Changing a minibinder against a putative tRNA methyltransferase

The target is a putative tRNA (cytidine(34)-2'-O)-methyltransferase from Acidaminococcaceae: MHIVLYQPEIPANTGNVVRLCAVTGCHLHLIRPLGFSTDDRQLKRAGLDYWHLLTIDYWDDIRELFEAYEDSPKFFLTSKASKGYTEVHYDSESLLVFGRETSGLPDWIHEEFPDQCLRIPMIPDPKARCLNLSNAVAVVTYEAFRQQPDFGGLSLTPTFHSGKLNSQYES

The starting binder has 78 residues: RFPPPITTLEERRGGKRYVFRLAARPDGRYRVTAMPAEEDEAAEGSVRFARVKSVTSYDDVPEAEIAALIAAFIAEHQ

Predicted structure:
Amino acid sequence: MHIVLYQPEIPANTGNVVRLCAVTGCHLHLIRPLGFSTDDRQLKRAGLDYWHLLTIDYWDDIRELFEAYEDSPKFFLTSKASKGYTEVHYDSESLLVFGRETSGLPDWIHEEFPDQCLRIPMIPDPKARCLNLSNAVAVVTYEAFRQQPDFGGLSLTPTFHSGKLNSQYES
Amino acid sequence: RFPPPITTLEERRGGKRYVFRLAARPDGRYRVTAMPAEEDEAAEGSVRFARVKSVTSYDDVPEAEIAALIAAFIAEHQ
């Protein structure tokens, strides 16, 4: 699967998504402009133990990415959608597209892909505004894996690094 | 068995990375998508970033012609 961050603004959020991609095998794509440098230490440190597992592509124009992945299903996470993120079928070639932290996805995406825009359900309180970007990515990514045979090849087998059992989450 | 519907190939040459996405069609022909990328210089122990420079797509490519197409693309985009 592919994760696409449209013009991400906060390096720590992108760093958390890098780690998610490393443990899931997802390909990460960033659409410029970025709110940070690719040299950002927060971003680089997020990949420190995973550098040999990831190359991150970045693109000047999301439409070039769409051309490159024309044959892949595309799904857009937006607060403007009414269709739930669980109401569609994800496959191993699917693109999961997320917007800017402060302003989301551009309006033309809703016009061009009206049936592919999806929402994550939240409590009906207007003060409960939004999820952190990296949490939204994790929620949708794991639903997409859950739908696939054998959890998309992700394993329940314990793993070890330097003789120590790997944790399920960092502390 | 038949090949998977999507195959991705990478070639590295002269500080550039070339990605080719091969989408199989029912008739045994391919859509080939070529993506030259420039890799950023990486500090040791860090993830690598690559800027995708362009996207070029070729339709109805016979399987036997794919290797020649890839070689010609790389030569043209050095």
């Amino acid at each position: 699967m592919h994760i696409v961050l449209y013009q991400p603004e906060i390096p720590a959020n992108t760093g958390n998504v890098v780690r998610l991609c490393a443990v899931t095998g997802c390909h990460l794509h960033l659409i410029r402009p970025l709110g940070f440098s690719t040299d950002d230490r927060q971003l680089k440190r997020a990949g420190l133990d995973y550098w040999h597992l990831l190359t991150i592509d970045y693109w000047d124009d999301i439409r070039e990415l769409f051309e490159a992945y024309e044959d892949s299903p595309k799904f857009f996470l937006t607060s403007k959608a009414s269709k739930g993120y669980t109401e569609v079928h994800y496959d191993s070639e699917s693109l999961l597209v997320f917007g800017r932290e402060t302003s989301g996805l551009p309006d033309w995406i809703h016009e061009e892909f009206p049936d592919q825009c999806l929402r994550i359900p939240m409590i009906p309180d207007p003060k409960a505004r939004c999820l952190n970007l990296s949490n939204a990515v994790a929620v949708v990514t794991y639903e997409a894996f859950r739908q696939q045979p054998d959890f998309g090849g992700l394993s329940l087998t314990p793993t070890f690094h330097s003789g120590k059992l790997n944790s399920q989450y960092e502390s | 068995r038949f090949p998977p519907p999507i195959t991705t190939l990478e070639e590295r040459r002269g500080g550039k990375r070339y990605v080719f996405r091969l989408a199989a069609r029912p008739d045994g022909r391919y859509r080939v998508t070529a993506m030259p990328a420039e890799e950023d210089e990486a500090a040791e122990g860090s993830v690598r970033f690559a800027r995708v420079k362009s996207v070029t797509s070729y339709d109805d490519v016979p399987e036997a012609e794919i290797a020649a197409l890839i070689a010609a693309f790389i030569a043209e985009h050095q």

At the site, the binder's fourth strand pairs with the target strand carrying Ile56 and Tyr58. Its other strands reach a target helix and loop around Ala68, Glu70 and Asp71. All structures and binding effects here are computed, and none is measured. Each mutant is compared with the parent, the best design so far.

1. We change proline 36 to leucine in the third strand and glutamate 44 to arginine in a loop. Neither old residue has a steady target contact. What we see is tighter predicted binding, and this mutant becomes the parent. Leu36 makes no steady contact, and Arg44 only grazes target Lys44. Elsewhere, binder Arg12 gains a hydrogen bond to target Thr55, but contacts at the changed positions do not explain the gain.

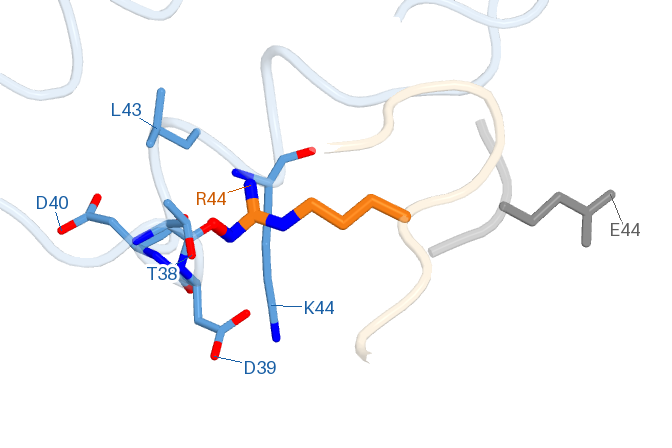
Glutamate 44 to arginine near target Asp40 and Lys44, with the old side chain gray, the new one orange and target residues blue. Dashes in these pictures mark polar contacts in a single prediction; the text counts only contacts that most of the models share.

2. Next come serine 46 to glycine and phenylalanine 49 to isoleucine. The loop serine touches target Tyr50 and pairs its backbone with Leu54, while the fourth-strand phenylalanine packs against target Thr38, Ile56 and Tyr58. The predicted effect is unfavorable, so the parent stays. Gly46 loses the backbone bond and Ile49 loses target Ile56. A floppier loop and a smaller side chain may both contribute.

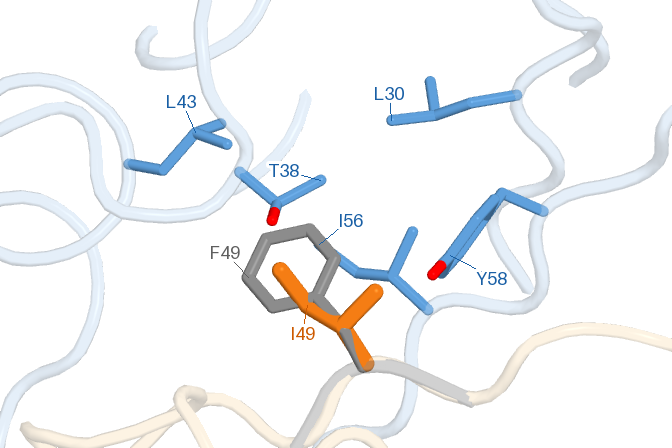
Phenylalanine 49 to isoleucine among target Thr38, Ile56 and Tyr58.

3. This mutant takes isoleucine 6 to tyrosine and arginine 44 to asparagine. Ile6, in the first strand, rests on target Asp71 and Glu93, and Arg44 brushes target Lys44. The target is predicted to find it an essentially unchanged partner, and we keep the parent. Tyr6 retains Glu93, and Asn44 hydrogen-bonds to the target backbone at Thr38 and Asp40. Arginine itself seems unnecessary at 44.

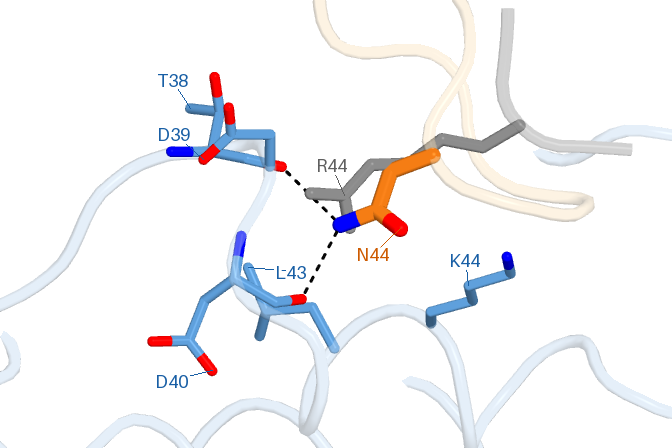
Arginine 44 to asparagine beside target Thr38, Asp39 and Asp40.

4. We introduce phenylalanine 49 to leucine and serine 57 to aspartate, both in the fourth strand. Phe49 lies against target Thr38, Ile56 and Tyr58, and Ser57 just reaches target Glu67. We see far looser predicted binding and discard the mutant. The complex cannot be modelled reliably, so its contacts are unknown. Losing the ring could matter, as could placing an acid near target glutamates.

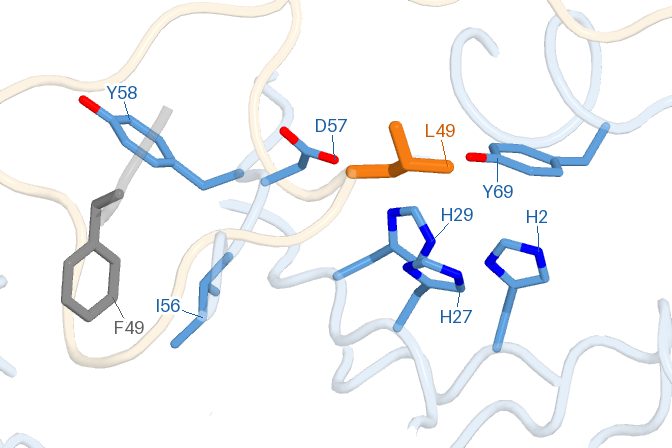
Phenylalanine 49 to leucine, overlaid on the parent's pose, with target Ile56, Asp57 and Tyr58.

5. Now we try alanine 23 to isoleucine in the second strand and threonine 33 to isoleucine in the third. They touch target Asp71 and Ala68, respectively. The predicted effect is about null, and the parent stands. Each isoleucine keeps its predecessor's partner, suggesting room for larger side chains but little to gain from them.

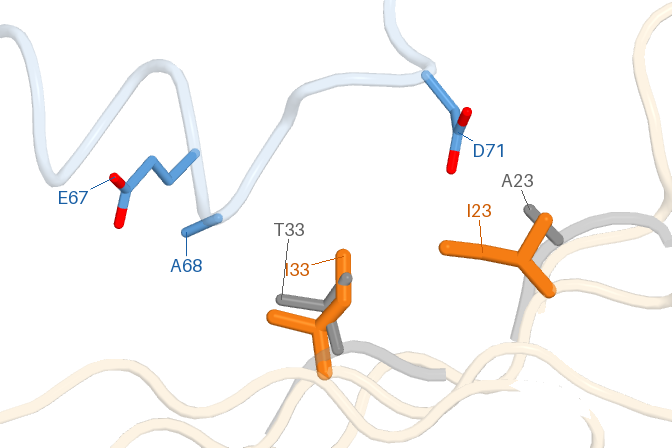
Alanine 23 to isoleucine and threonine 33 to isoleucine near target Ala68 and Asp71.

6. We make arginine 48 to methionine and arginine 51 to asparagine, along the fourth strand. Arg48 packs on target Leu53 and pairs its backbone with Leu54 and Ile56. Arg51 lies on target Tyr58 and forms a salt bridge with Asp60, despite nearby Arg32. The target is expected to find this a far looser partner, so neither change stays. Met48 preserves the old contacts, while Asn51 trades the salt bridge for a hydrogen bond to target Arg32. The lost bridge is the likelier cause.

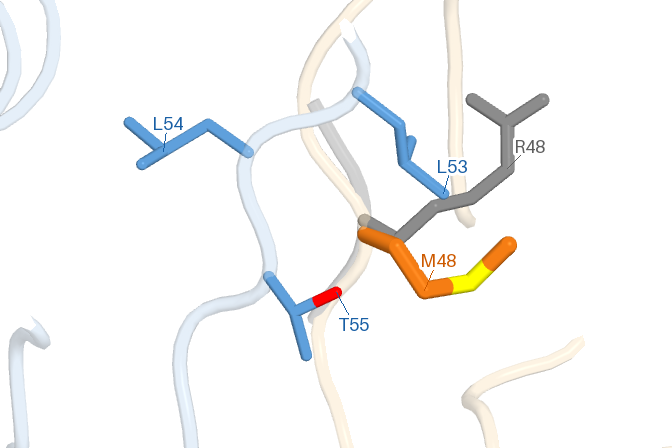
Arginine 48 to methionine beside target Leu53, Leu54 and Thr55.

7. Consider alanine 50 to methionine with arginine 51 to alanine. Ala50 pairs its backbone with target Ile56 and Tyr58, and Arg51 bridges to target Asp60. We see looser predicted binding and retain the parent. Met50 adds packing on target Thr55 and Asp57, but Ala51 keeps only Tyr58. The extra packing apparently cannot replace the charge pair, and may itself be unhelpful.

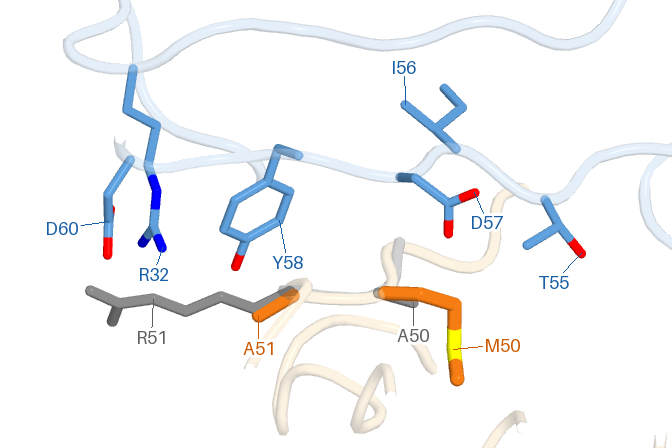
Alanine 50 to methionine and arginine 51 to alanine along target Thr55, Asp57, Tyr58 and Asp60.

8. The changes here are arginine 12 to histidine and valine 52 to asparagine. First-strand Arg12 hydrogen-bonds to target Thr55, while fourth-strand Val52 packs on target Asp57 and Trp59. The predicted effect is unfavorable, and both are dropped. His12 has no steady partner. Asn52 keeps Trp59 and a backbone bond to Tyr58 but loses Asp57. Its polar amide may also suit the tryptophan less well.

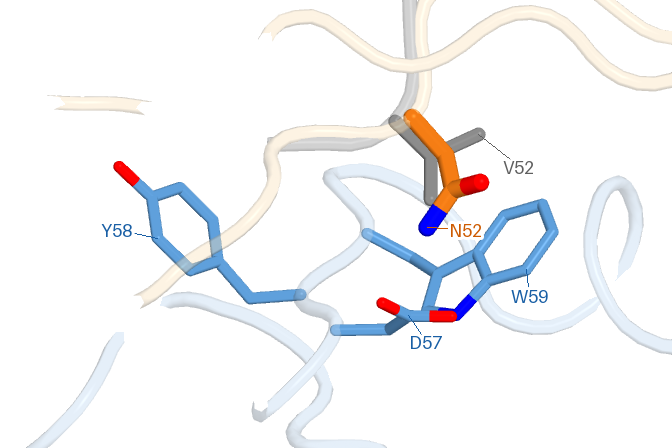
Valine 52 to asparagine against target Asp57, Tyr58 and Trp59.

9. We pair arginine 31 to tyrosine with arginine 48 to lysine. Arg31, in the third strand, forms salt bridges with target Glu70 and Asp71, and Arg48 rests on target Leu53. The target is predicted to find this a far looser partner, and the parent remains. No dependable bound arrangement emerges. Removing a positive charge from the acidic patch is a plausible cause, though Lys48 cannot be cleared.

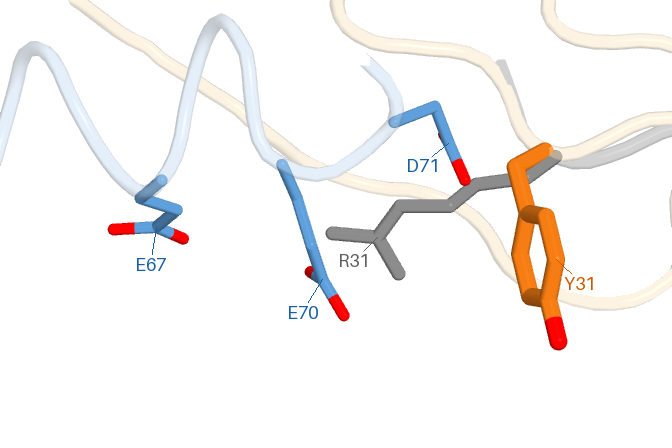
Arginine 31 to tyrosine, overlaid on the parent's pose, near target Glu67, Glu70 and Asp71.

10. We introduce arginine 21 to threonine and arginine 51 to glutamate. Second-strand Arg21 touches target Tyr69, hydrogen-bonds to Ser72 and pairs with Glu93, while Arg51 pairs with target Asp60. We see far looser predicted binding, so we keep neither. The binder shifts, and neither new residue holds a steady contact. The lost salt bridges, perhaps with repulsion between Glu51 and target Asp60, could explain this.

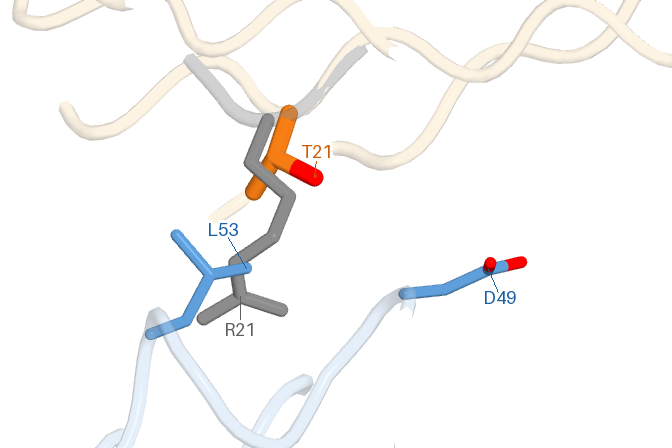
Arginine 21 to threonine, with the parent overlaid on the mutant's pose, showing target Asp49 and Leu53.

11. Take alanine 50 to isoleucine with serine 57 to arginine. Ala50 supplies backbone bonds to target Ile56 and Tyr58, and Ser57 grazes target Glu67. The predicted effect is strongly unfavorable, leaving the parent in place. Ile50 packs on target Thr55, and Arg57 gains a salt bridge to Glu70. However, binder Arg12 and Arg17 both lose Thr55, so the bulk at 50 may be displacing its neighbors.

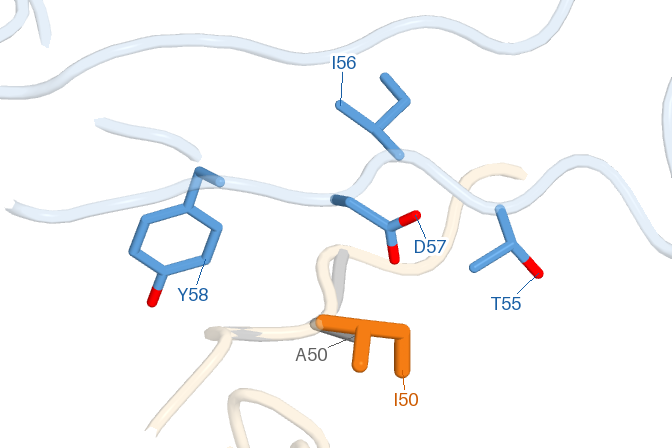
Alanine 50 to isoleucine beside target Thr55, Ile56 and Tyr58.

12. We try arginine 25 to phenylalanine and threonine 33 to valine. Arg25, in the second strand, pairs with target Asp71, and Thr33 touches target Ala68. The target is expected to find this much the same partner, and the parent stays. Phe25 scarcely reaches Asp71, while Val33 keeps Ala68. This salt bridge seems dispensable, perhaps because binder Arg31 also serves Asp71.

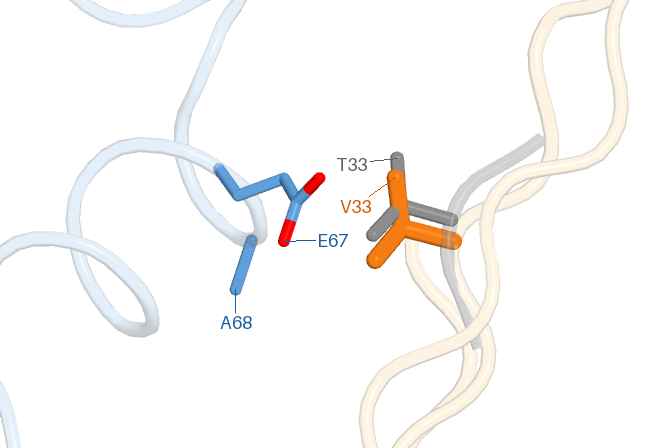
Threonine 33 to valine next to target Glu67 and Ala68.

13. Next are isoleucine 6 to glutamine and arginine 44 to serine. Ile6 touches target Asp71 and Glu93, and Arg44 skims target Lys44. We see roughly steady predicted binding and keep the parent. Gln6 adds hydrogen bonds to target Ser72 and the Asp71 backbone, while Ser44 makes only glancing contacts. The new bonds may merely replace bonds to water.

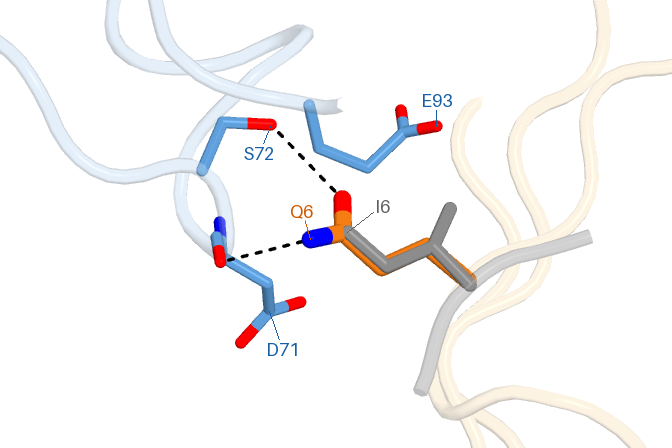
Isoleucine 6 to glutamine among target Asp71, Ser72 and Glu93.

14. We combine serine 46 to tryptophan with arginine 51 to glutamine. Ser46 contacts target Tyr50 and the Leu54 backbone, and Arg51 bridges to target Asp60. The predicted effect is unfavorable, and the mutant is set aside. Trp46 packs instead on target Lys44, Gly47 and Leu48, and Gln51 hydrogen-bonds to target Arg32. These contacts probably fail to repay the lost backbone bond and salt bridge.

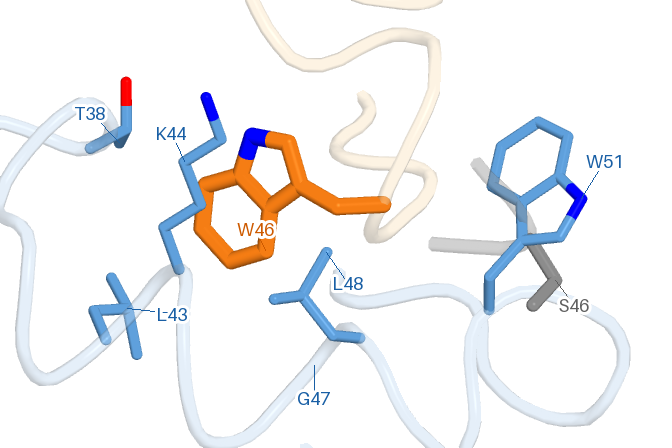
Serine 46 to tryptophan, with the parent overlaid on the mutant's pose, near target Lys44, Gly47 and Leu48.

15. We make arginine 48 to glutamine and serine 57 to lysine. Arg48 packs on target Leu53 and joins the strand pairing, while Ser57 hardly touches target Glu67. The target is predicted to find this a tighter partner, and it becomes the parent. Gln48 keeps the old contacts. Lys57 forms salt bridges with target Glu67 and Glu70 and hydrogen-bonds to the Glu67 backbone. This charge matching is a likely contributor, although neither change is tested alone and Arg57 did not rescue mutant 11.

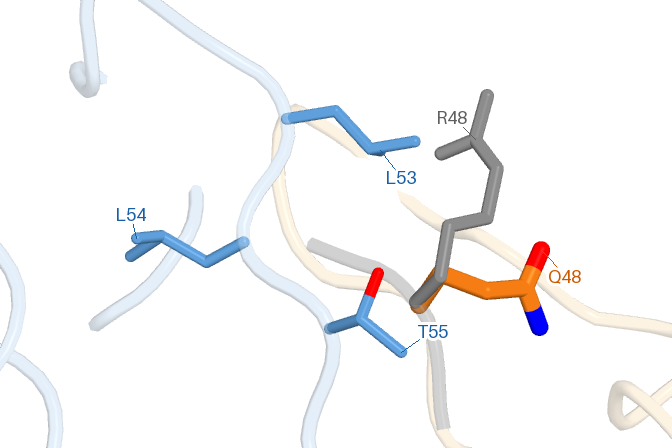
Arginine 48 to glutamine beside target Leu53, Leu54 and Thr55.

16. We introduce proline 3 to arginine and phenylalanine 49 to isoleucine. Pro3, in a loop, has no steady partner, while Phe49 packs on target Thr38, Leu43, Ile56 and Tyr58. We see looser predicted binding and keep the parent. Arg3 gains target Pro73 and a salt bridge to Asp91, but Ile49 loses Thr38 and Leu43. As in mutant 2, isoleucine seems too small to replace the ring.

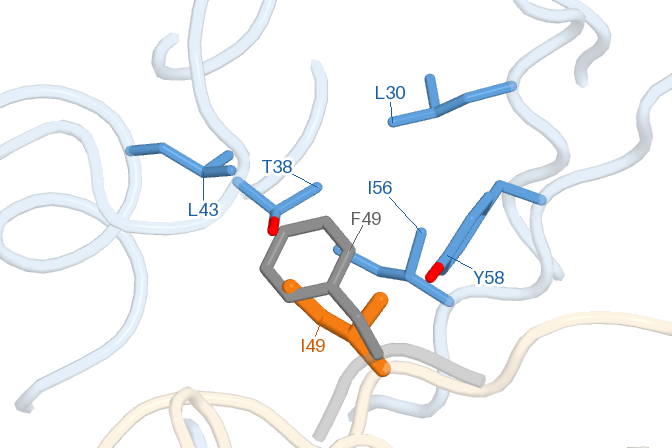
Phenylalanine 49 to isoleucine among target Thr38, Leu43, Ile56 and Tyr58.

The best design is mutant 15, which has a confidently modelled interface and is predicted to bind more tightly than the start. It carries proline 36 to leucine, glutamate 44 to arginine, arginine 48 to glutamine and serine 57 to lysine.

Its sequence is: RFPPPITTLEERRGGKRYVFRLAARPDGRYRVTAMLAEEDEAARGSVQFARVKSVTKYDDVPEAEIAALIAAFIAEHQ

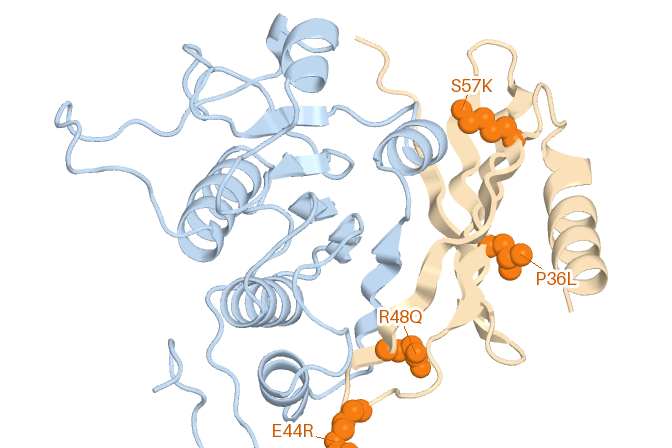
The final complex, with the target pale blue, the binder pale orange and the changed side chains as orange spheres.

What does this target want? Since changes come in pairs, each position's role is an inference. The predictions favor intact backbone pairing with target Leu54, Ile56 and Tyr58, supported on the binder by serine at 46, glutamine at 48, an aromatic ring at 49, a small residue at 50 and a nonpolar one at 52. They also favor positive binder side chains facing the target's acids: Arg51 at Asp60, Arg21 at Glu93, Arg31 at Glu70 and Asp71, and Lys57 at Glu67 and Glu70. Binder positions 6, 23, 25, 33 and 44 appear tolerant. The predictions argue against shrinking Phe49, enlarging Ala50, putting acids at 51 or 57, and giving up Arg51's salt bridge for extra contacts elsewhere.